Scientist: The target is a FadR/GntR family transcriptional regulator from Pseudomonadota: NRGSLSDTVYEALHELITTGAFAENSRLPSENDLALEYKVSRPVLRQALSRLRNEGLVESRQGSGSFVSRRATGSISFG
The starting antibody Fv, numbered sequentially along each chain, is: VH: EVKLEESGGGLVQPGGSMKLSCVASGIKFHLYIASWVRQSPEKGLEWVAEIETKLDNYATHYAASVKGRFTISRDDSKSSVYLQMNNLRPEDTGIYYCTTEQPLIYPIQYWGQGTSLTVSS VL: DIVLTQSPASLAVSLGQRATISCRASESLLGRGHNYLNWFQQRPGQPPKLLIYAASNLFSGVPARFSGSGSGTDFSLNIHPMEEDDTAMYFCQQHYSLPWTFGGGTKLEIK

This is the structural model for those sequences.
């Protein structure tokens, strides 16, 4: 259940990032806000974010939250 | 390219029924909340109904003016959303747009071209 | 229901000048640091398209001459410099609470 929900949240965020809805280098909503918007627990949300970070689509900046990585959007995409 | 294509509109008498369909392409439709928004000269843009994704158990919501008469449904295997409209009234006349959005602060990402409904004697 | 009041209803602006459209909400649209107010452009014969989300963020592909500002209950859309292609209806929309509601629209045209 938790893994399946996390996969769904990951897929949704991945789509938003890769289509450019979240612009390169922009701040993502907080983990609390994202969990509320997707109606999942914070651990489920955190698992999805961890996958995005491992893939280089999201990066954490201490004290500032999570950001879309500079090369994640279509603004400079090749492929 | 993302495309939302509505169909099913036309002329119908008051009290009649009509079913609208919308097929999406170019997106992973199952990730999107699907909605119907209508537009008329008298009332402008008016949200009509929405159906959520699997994350929210496909929950549905309706504008008060259509609740009990309209039913929204979706078939993710066909990337489609439907609006069954019963007991139609002249005030339901307008252009009906299919819309999609993800369940975040981005409310409406894609709109179809619209399909016209006229409810008249 | 949250009522959105746009002003003016109609506006004519010379090429190259600034157009400013206002939207006032009957309740605050600010939640958890976000203003749930969007702006749409509708050219004649076309569906609306998203310009600005969360009051001030340009949607992908929207020219930088569009900008949004405001918070809480008072919001503005600015277009500078005005171009011929900007002749359209403009709508604000709240996505704060159901039912989602739209402003009455502002018709913008070249003077």
């Amino acid at each position: 259940n938790r893994g399946s929900l996390s996969d769904t949240v990951y897929e949704a965020l991945h789509e938003l990032i890769t289509t450019g809805a979240f612009a390169e280098n922009s701040r993502l909503p907080s983990e609390n806000d994202l969990a509320l918007e997707y109606k999942v627990s914070r651990p489920v949300l955190r698992q999805a974010l961890s996958r995005l970070r491992n893939e280089g689509l999201v990066e954490s900046r201490q004290g500032s939250g999570s950001f879309v990585s500079r090369r994640a959007t279509g603004s400079i995409s090749f492929g | 390219e993302v495309k939302l294509e509505e169909s099913g509109g036309g002329l119908v008498q008051p009290g009649g029924s009509m079913k609208l369909s919308c097929v999406a392409s170019g997106i992973k439709f199952h990730l999107y909340i699907a909605s119907w928004v209508r537009q008329s000269p008298e009332k402008g843009l008016e949200w009509v109904a929405e159906i959520e994704t699997k994350l929210d158990n496909y929950a549905t919501h309706y504008a008060a003016s259509v609740k009990g008469r309209f039913t929204i449904s979706r078939d993710d295997s066909k990337s489609s959303v439907y609006l069954q409209m019963n007991n139609l009234r002249p005030e339901d006349t307008g252009i009906y747009y299919c819309t999609t959005e993800q369940p975040l602060i981005y409310p409406i990402q894609y709109w179809g071209q619209g399909t016209s409904l006229t409810v008249s004697s | 229901d949250i009522v959105l009041t746009q002003s003016p209803a109609s506006l004519a602006v010379s090429l190259g000048q600034r157009a400013t459209i206002s939207c006032r909400a009957s309740e605050s649209l600010l939640g958890r640091g976000h203003n749930y107010l969007n702006w749409f452009q509708q050219r004649p014969g076309q569906p609306p398209k998203l310009l600005i989300y969360a009051a001030s963020n340009l949607f992908s592909g929207v020219p930088a001459r569009f900008s949004g500002s405001g918070s809480g209950t008072d919001f503005s859309l600015n277009i500078h410099p005005m171009e011929e292609d900007d002749t359209a209806m403009y709508f604000c929309q709240q996505h704060y609470s159901l039912p989602w509601t739209f402003g009455g629209g502002t018709k913008l045209e070249i003077k």

Colleague: The structures and binding outcomes are all predictions, with no measured affinities behind them.

Scientist: What does VH Leu31Ala do? This CDR-H1 leucine rests against target Glu11, Ala12 and Glu15.

Colleague: Predicted binding is weaker, and no reliable pose emerges. Alanine is probably too short to cover that helical surface.

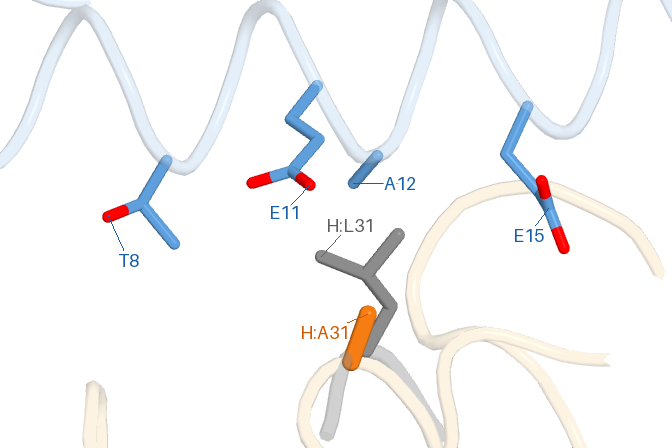
VH Leu31Ala near target Glu11, Ala12 and Glu15, with the old side chain gray, the new one orange and the target blue. Only one of the repeated predictions is pictured each time, with dashes for its possible hydrogen bonds; some don't hold up in repeat predictions, and the text doesn't count them.

Scientist: And VH Asp56Ser, in CDR-H2? The aspartate forms a salt bridge with target Lys39.

Colleague: Predicted affinity is essentially unchanged. Serine only grazes Lys39, so the bridge seems dispensable.

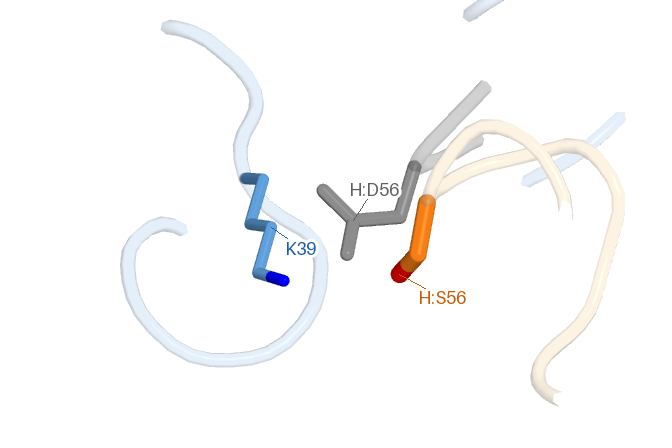
VH Asp56Ser beside target Lys39.

Scientist: Next, VH Leu31Tyr on that same helix, with VH Tyr106Met in CDR-H3, where tyrosine meets target Phe22.

Colleague: The pair is inferior by the score, with an uncertain pose. Position 31 may need a medium-sized side chain, though methionine could share the blame.

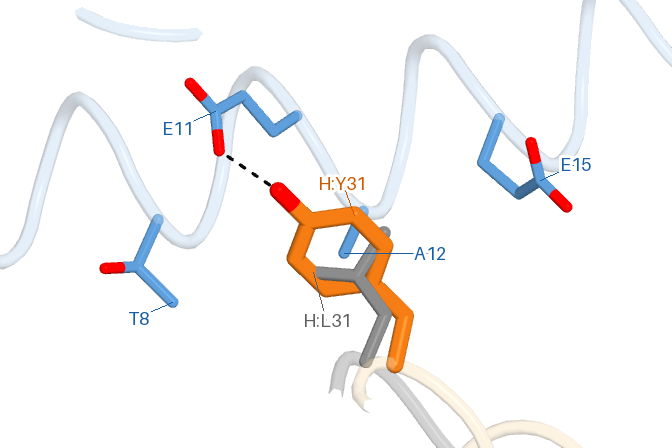
VH Leu31Tyr near target Glu11, Ala12 and Glu15.

Scientist: What about VH Asp56Asn, Gln102His and Tyr106Gly? The originals touch target Lys39, Leu16 and Phe22, respectively.

Colleague: Predicted affinity decreases sharply. Without a dependable pose, the contacts cannot tell us which replacement matters.

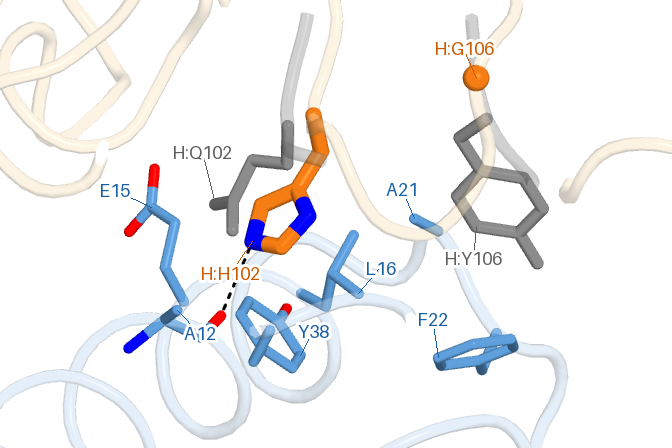
VH Gln102His and Tyr106Gly near target Leu16 and Phe22.

Scientist: VH Pro103Lys changes a CDR-H3 proline lying against target Tyr38. What happens?

Colleague: Predicted binding is stronger, and this becomes the template. Lysine lies along target Glu37 and Tyr38 and hydrogen-bonds to the Glu37 backbone. Its reach and ability to donate hydrogen bonds apparently outweigh the nearby positive charge of target Lys39.

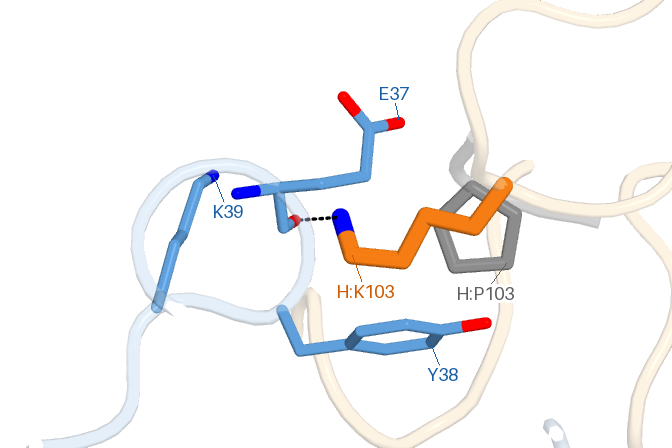
VH Pro103Lys among target Glu37, Tyr38 and Lys39.

Scientist: Suppose VH Asp56Trp joins VL Arg32Ile, in CDR-L1. The originals form salt bridges with target Lys39 and Asp33, respectively.

Colleague: Predicted affinity decreases. Tryptophan leans on target Tyr38 and Lys39, isoleucine scarcely reaches Asp33, and VH Lys103 loses its backbone hydrogen bond and Tyr38 contact. Crowding or the lost charge pairs could be responsible.

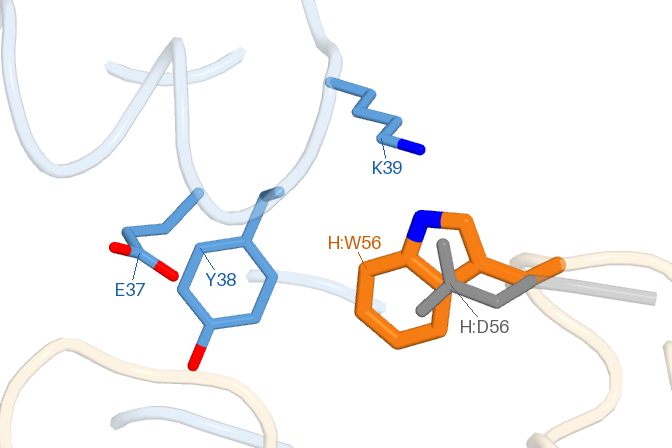
VH Asp56Trp near target Tyr38 and Lys39.

Scientist: How about VL Tyr53Gln, Leu58Ile and Phe59Ile? Framework Tyr53 hydrogen-bonds to target Ala21's backbone. In CDR-L2, Phe59 touches Ala21, while Leu58 has no steady contact.

Colleague: They are inferior by the score. Glutamine just brushes Ala21, neither isoleucine engages, and VH Lys103 loses contacts too. Removing both aromatic rings may loosen the hold on this target loop.

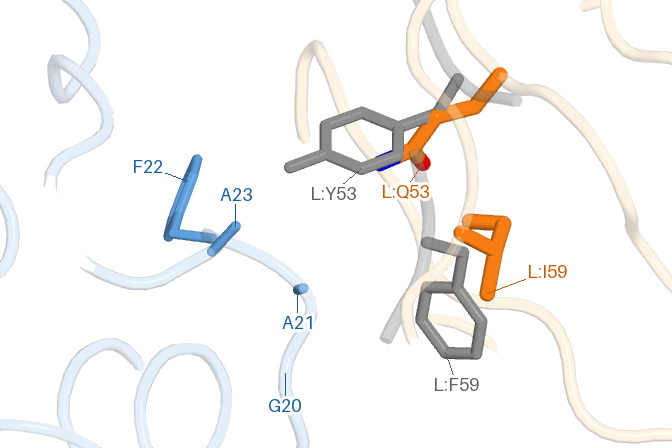
VL Tyr53Gln and Phe59Ile near target Ala21 and Phe22.

Scientist: Now VH Gln102Asp, VH Leu104Tyr and VL Phe59Leu. Gln102 touches target Leu16, and Phe59 target Ala21. Leu104 nestles among target Leu16, Phe22, Leu34, Glu37 and Tyr38.

Colleague: Predicted binding is much weaker, with no trustworthy pose. Tyrosine may overfill the largely hydrophobic pocket, or aspartate may suit the acidic surroundings poorly.

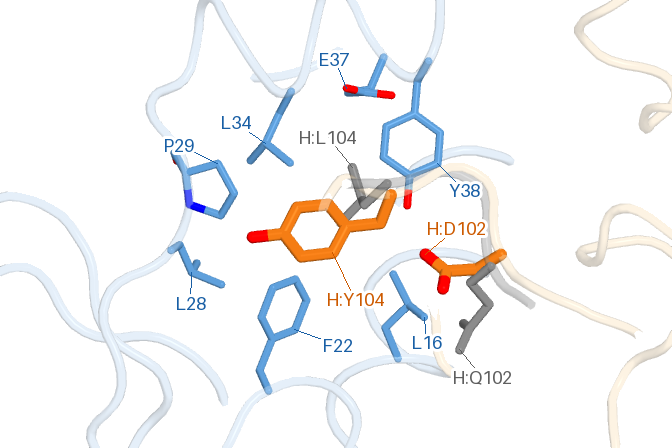
VH Leu104Tyr and Gln102Asp near target Leu16, Phe22, Leu34 and Tyr38.

Scientist: Do VH Glu101Gly, in CDR-H3, and VL Gly31Ser, in CDR-L1, matter? Neither original steadily touches the target.

Colleague: Predicted affinity stays about level. Neither new residue engages, although VH Ile105 gains contact with target Phe22.

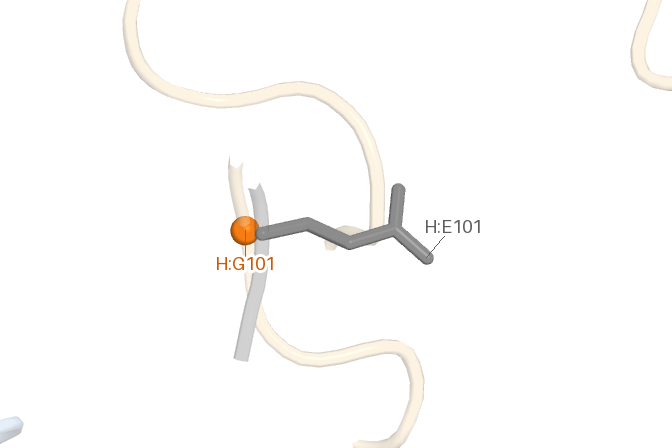
VH Glu101Gly, with no target residue close enough to draw.

Scientist: Take VH Ile27Pro, VH Tyr110Phe and VL Tyr53Ala. The VH residues skim target Glu15 and Thr19, respectively, and Tyr53 bonds to target Ala21's backbone.

Colleague: Predicted binding weakens. All those contacts vanish, as does the backbone hydrogen bond from VH Lys28 to target Glu15. Proline might distort CDR-H1, but its effect is not isolated.

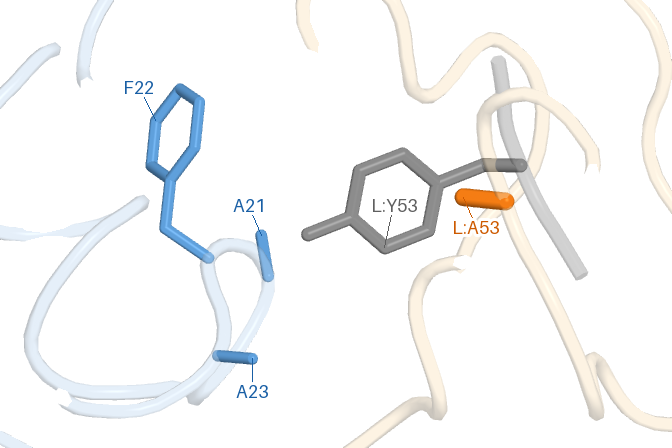
VL Tyr53Ala near target Ala21 and Phe22.

Scientist: What of VH Ile27Leu, VH Leu31Tyr and VL Arg32Ala? Ile27 grazes target Glu15, Leu31 covers the helix there, and Arg32 pairs with target Asp33.

Colleague: The combination is far inferior by the score, and its pose is unresolved. Tyrosine at 31 again accompanies a decline, suggesting a poor fit, though losing arginine may contribute.

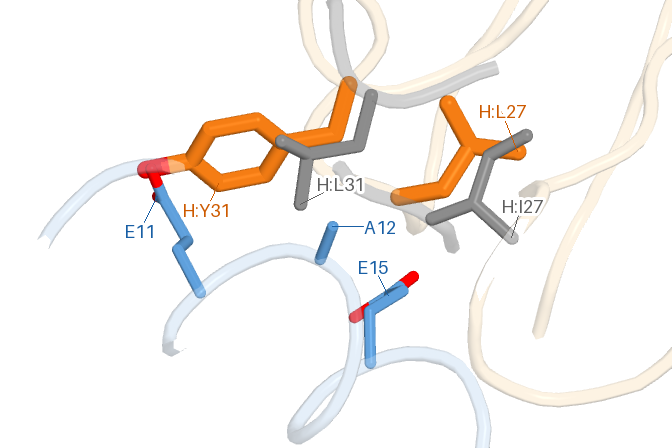
VH Leu31Tyr and Ile27Leu near target Glu11, Ala12 and Glu15, overlaid on the template's pose.

Scientist: And VH Asp56His with VL Ser60Glu? Aspartate pairs with target Lys39, and the CDR-L2 serine touches target Gly20.

Colleague: Predicted affinity drops. Histidine hydrogen-bonds to target Tyr38's backbone, and glutamate barely reaches target Ala23. However, VH Lys103 loses its backbone bond and VH Leu104 leaves target Phe22, so a ring at 56 may displace CDR-H3.

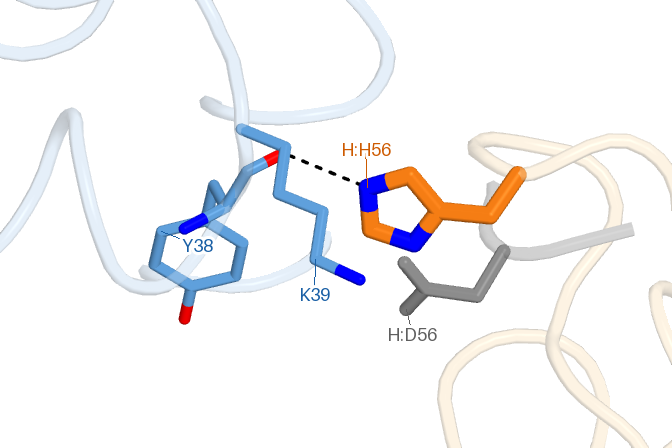
VH Asp56His beside target Tyr38 and Lys39.

Scientist: What about VL Gly31Ser alone, where glycine has no lasting target contact?

Colleague: It is comparable by the score. Serine stays clear of the target, and VL His34 gains a hydrogen bond to target Asp33 without evident benefit.

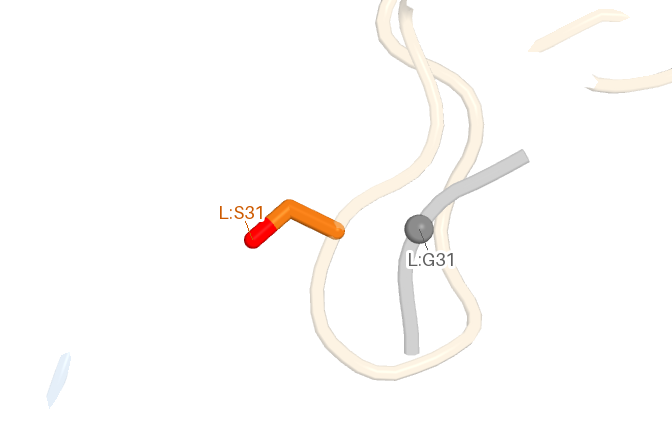
VL Gly31Ser, with no target residue within drawing range.

Scientist: Consider VH His30Tyr, VH Leu104Lys and VL Tyr53Val. His30 hydrogen-bonds to target Glu11, Leu104 fills the hydrophobic pocket, and Tyr53 bonds to target Ala21.

Colleague: Predicted binding hardly changes, so the template stays. Tyr30 keeps the Glu11 bond and valine makes no steady contact. Lys104 gives up the pocket, its backbone bonding to target Glu37, while VH Ile105 meets target Pro29. A rearranged CDR-H3 may compensate.

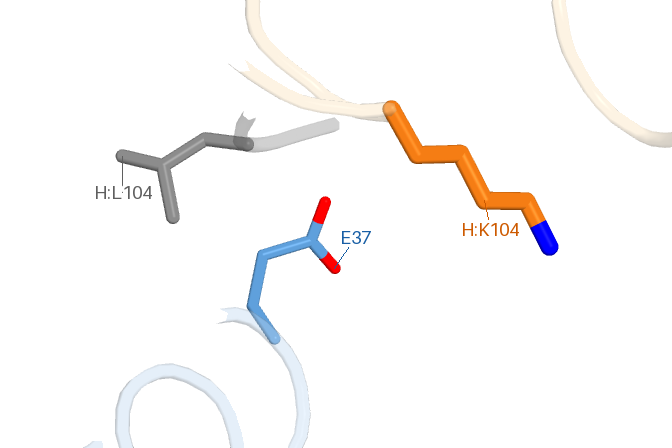
VH Leu104Lys near target Glu37, with the earlier binder overlaid on the new pose.

Scientist: Next, VH Tyr106Gly and Pro107Ala. The tyrosine touches target Phe22, and the proline has no steady partner.

Colleague: Predicted affinity increases, giving a new template. Neither new residue holds the target, but VH Ile105 settles against Phe22, while VH Lys103 leaves target Tyr38. A more flexible loop may let isoleucine take over from tyrosine. Gly106 also appeared in an unfavorable round, so context seems important.

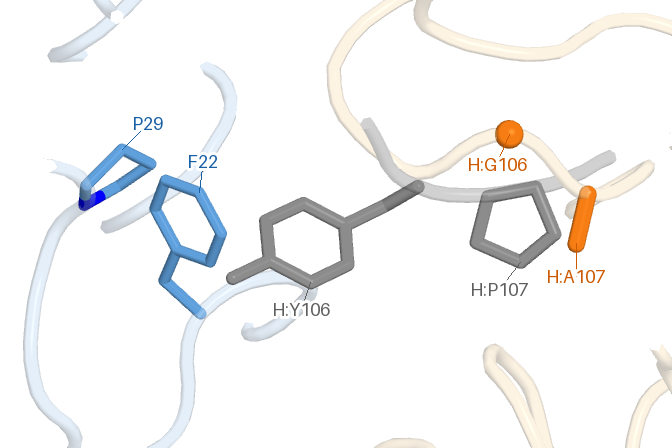
VH Tyr106Gly and Pro107Ala near target Phe22 and Pro29.

Scientist: How do VH Ile33Thr, in CDR-H1, and Glu101Gly and Ile108Phe, in CDR-H3, fare? None of the originals steadily contacts the target.

Colleague: They are superior by the score, and all enter the template. They make no steady contacts themselves, but VH Lys103 regains target Tyr38, VL Arg32 meets target Leu36, and VL Tyr53 meets target Phe22. VH His30 loses its bond to target Glu11. Indirect loop reshaping is plausible, with no single replacement earning the credit.

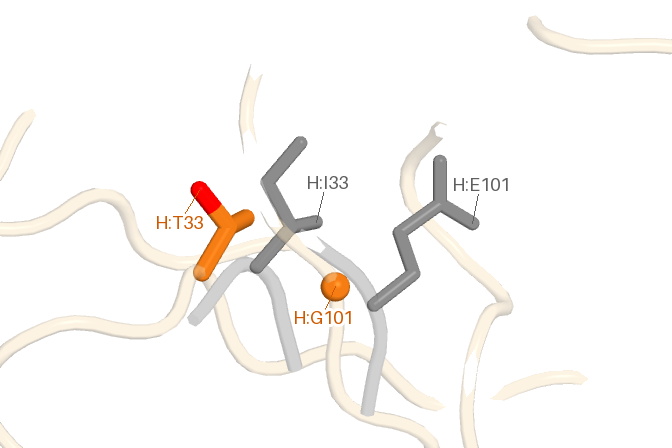
VH Ile33Thr and Glu101Gly, with no target residue near enough to show.

Scientist: And VH Tyr32Ser with Gln102Asp? The CDR-H1 tyrosine rests on and hydrogen-bonds to target Glu15, and glutamine touches target Leu16.

Colleague: Predicted affinity falls steeply. Aspartate keeps Leu16 and bonds to target Tyr38, but serine loses Glu15, as do VH Lys28 and Leu31. CDR-H1's grip on the helix seems to unravel, though either replacement could contribute.

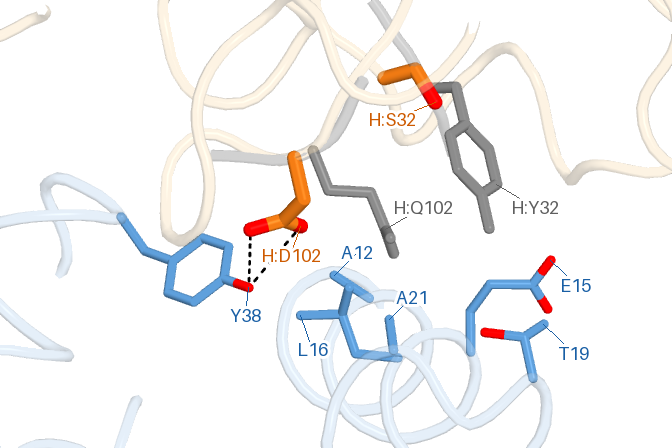
VH Gln102Asp and Tyr32Ser near target Glu15, Leu16 and Tyr38.

Scientist: What about VH Gln102His with Lys103Arg? Glutamine touches target Leu16, and lysine lies along target Glu37 and Tyr38.

Colleague: Predicted binding is weaker. Histidine hydrogen-bonds to target Tyr38 and the Ala12 backbone, and arginine to the Glu37 backbone, while VH Leu104 loses target Pro29. The contacts do not readily explain the decline, though bulkier neighbors might unseat the leucine.

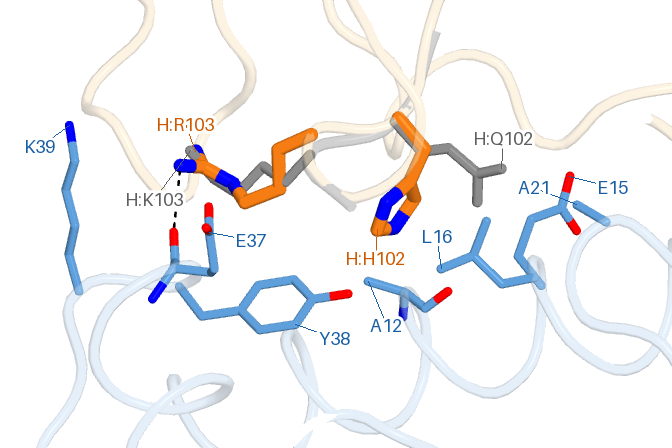
VH Gln102His and Lys103Arg near target Ala12, Leu16, Glu37 and Tyr38.

Scientist: Which design comes out best?

Colleague: The template carrying VH Ile33Thr, Glu101Gly, Pro103Lys, Tyr106Gly, Pro107Ala and Ile108Phe. Its modelled interface is confident, and its predicted binding is far stronger than at the start: VH: EVKLEESGGGLVQPGGSMKLSCVASGIKFHLYTASWVRQSPEKGLEWVAEIETKLDNYATHYAASVKGRFTISRDDSKSSVYLQMNNLRPEDTGIYYCTTGQKLIGAFQYWGQGTSLTVSS VL: DIVLTQSPASLAVSLGQRATISCRASESLLGRGHNYLNWFQQRPGQPPKLLIYAASNLFSGVPARFSGSGSGTDFSLNIHPMEEDDTAMYFCQQHYSLPWTFGGGTKLEIK

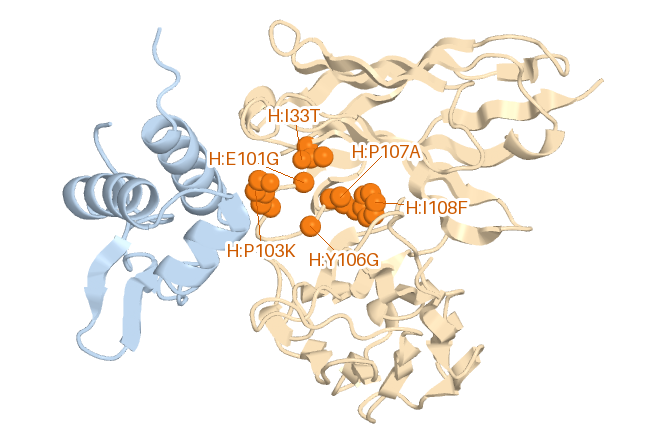
The final complex, with the target pale blue, the binder pale orange and changed side chains as orange spheres.

Scientist: So what does this target want from a binder?

Colleague: The predictions favor aliphatic VH Leu104 and Ile105 against target Leu16 and Phe22, followed by small, flexible residues at 106 and 107, although one combination tolerates lysine at 104. They favor lysine at VH 103 beside target Glu37 and Tyr38, the only gain traced to a single replacement.

Along the target's Glu11 to Glu15 stretch, they favor medium-sized VH Leu31 and hydrogen-bonding Tyr32. VL Arg32, His34 and Tyr36 supply polar partners for target Asp33 and Glu37, while aromatic VL Tyr53 and Phe59 cover target Phe22 and Ala21.

The choices to avoid are alanine at VH 31 and, judging only from combinations, tyrosine there, serine at VH 32, rings at VH 56, and histidine or aspartate at VH 102. Extra contacts at one position can come with losses elsewhere, so the whole interface needs checking.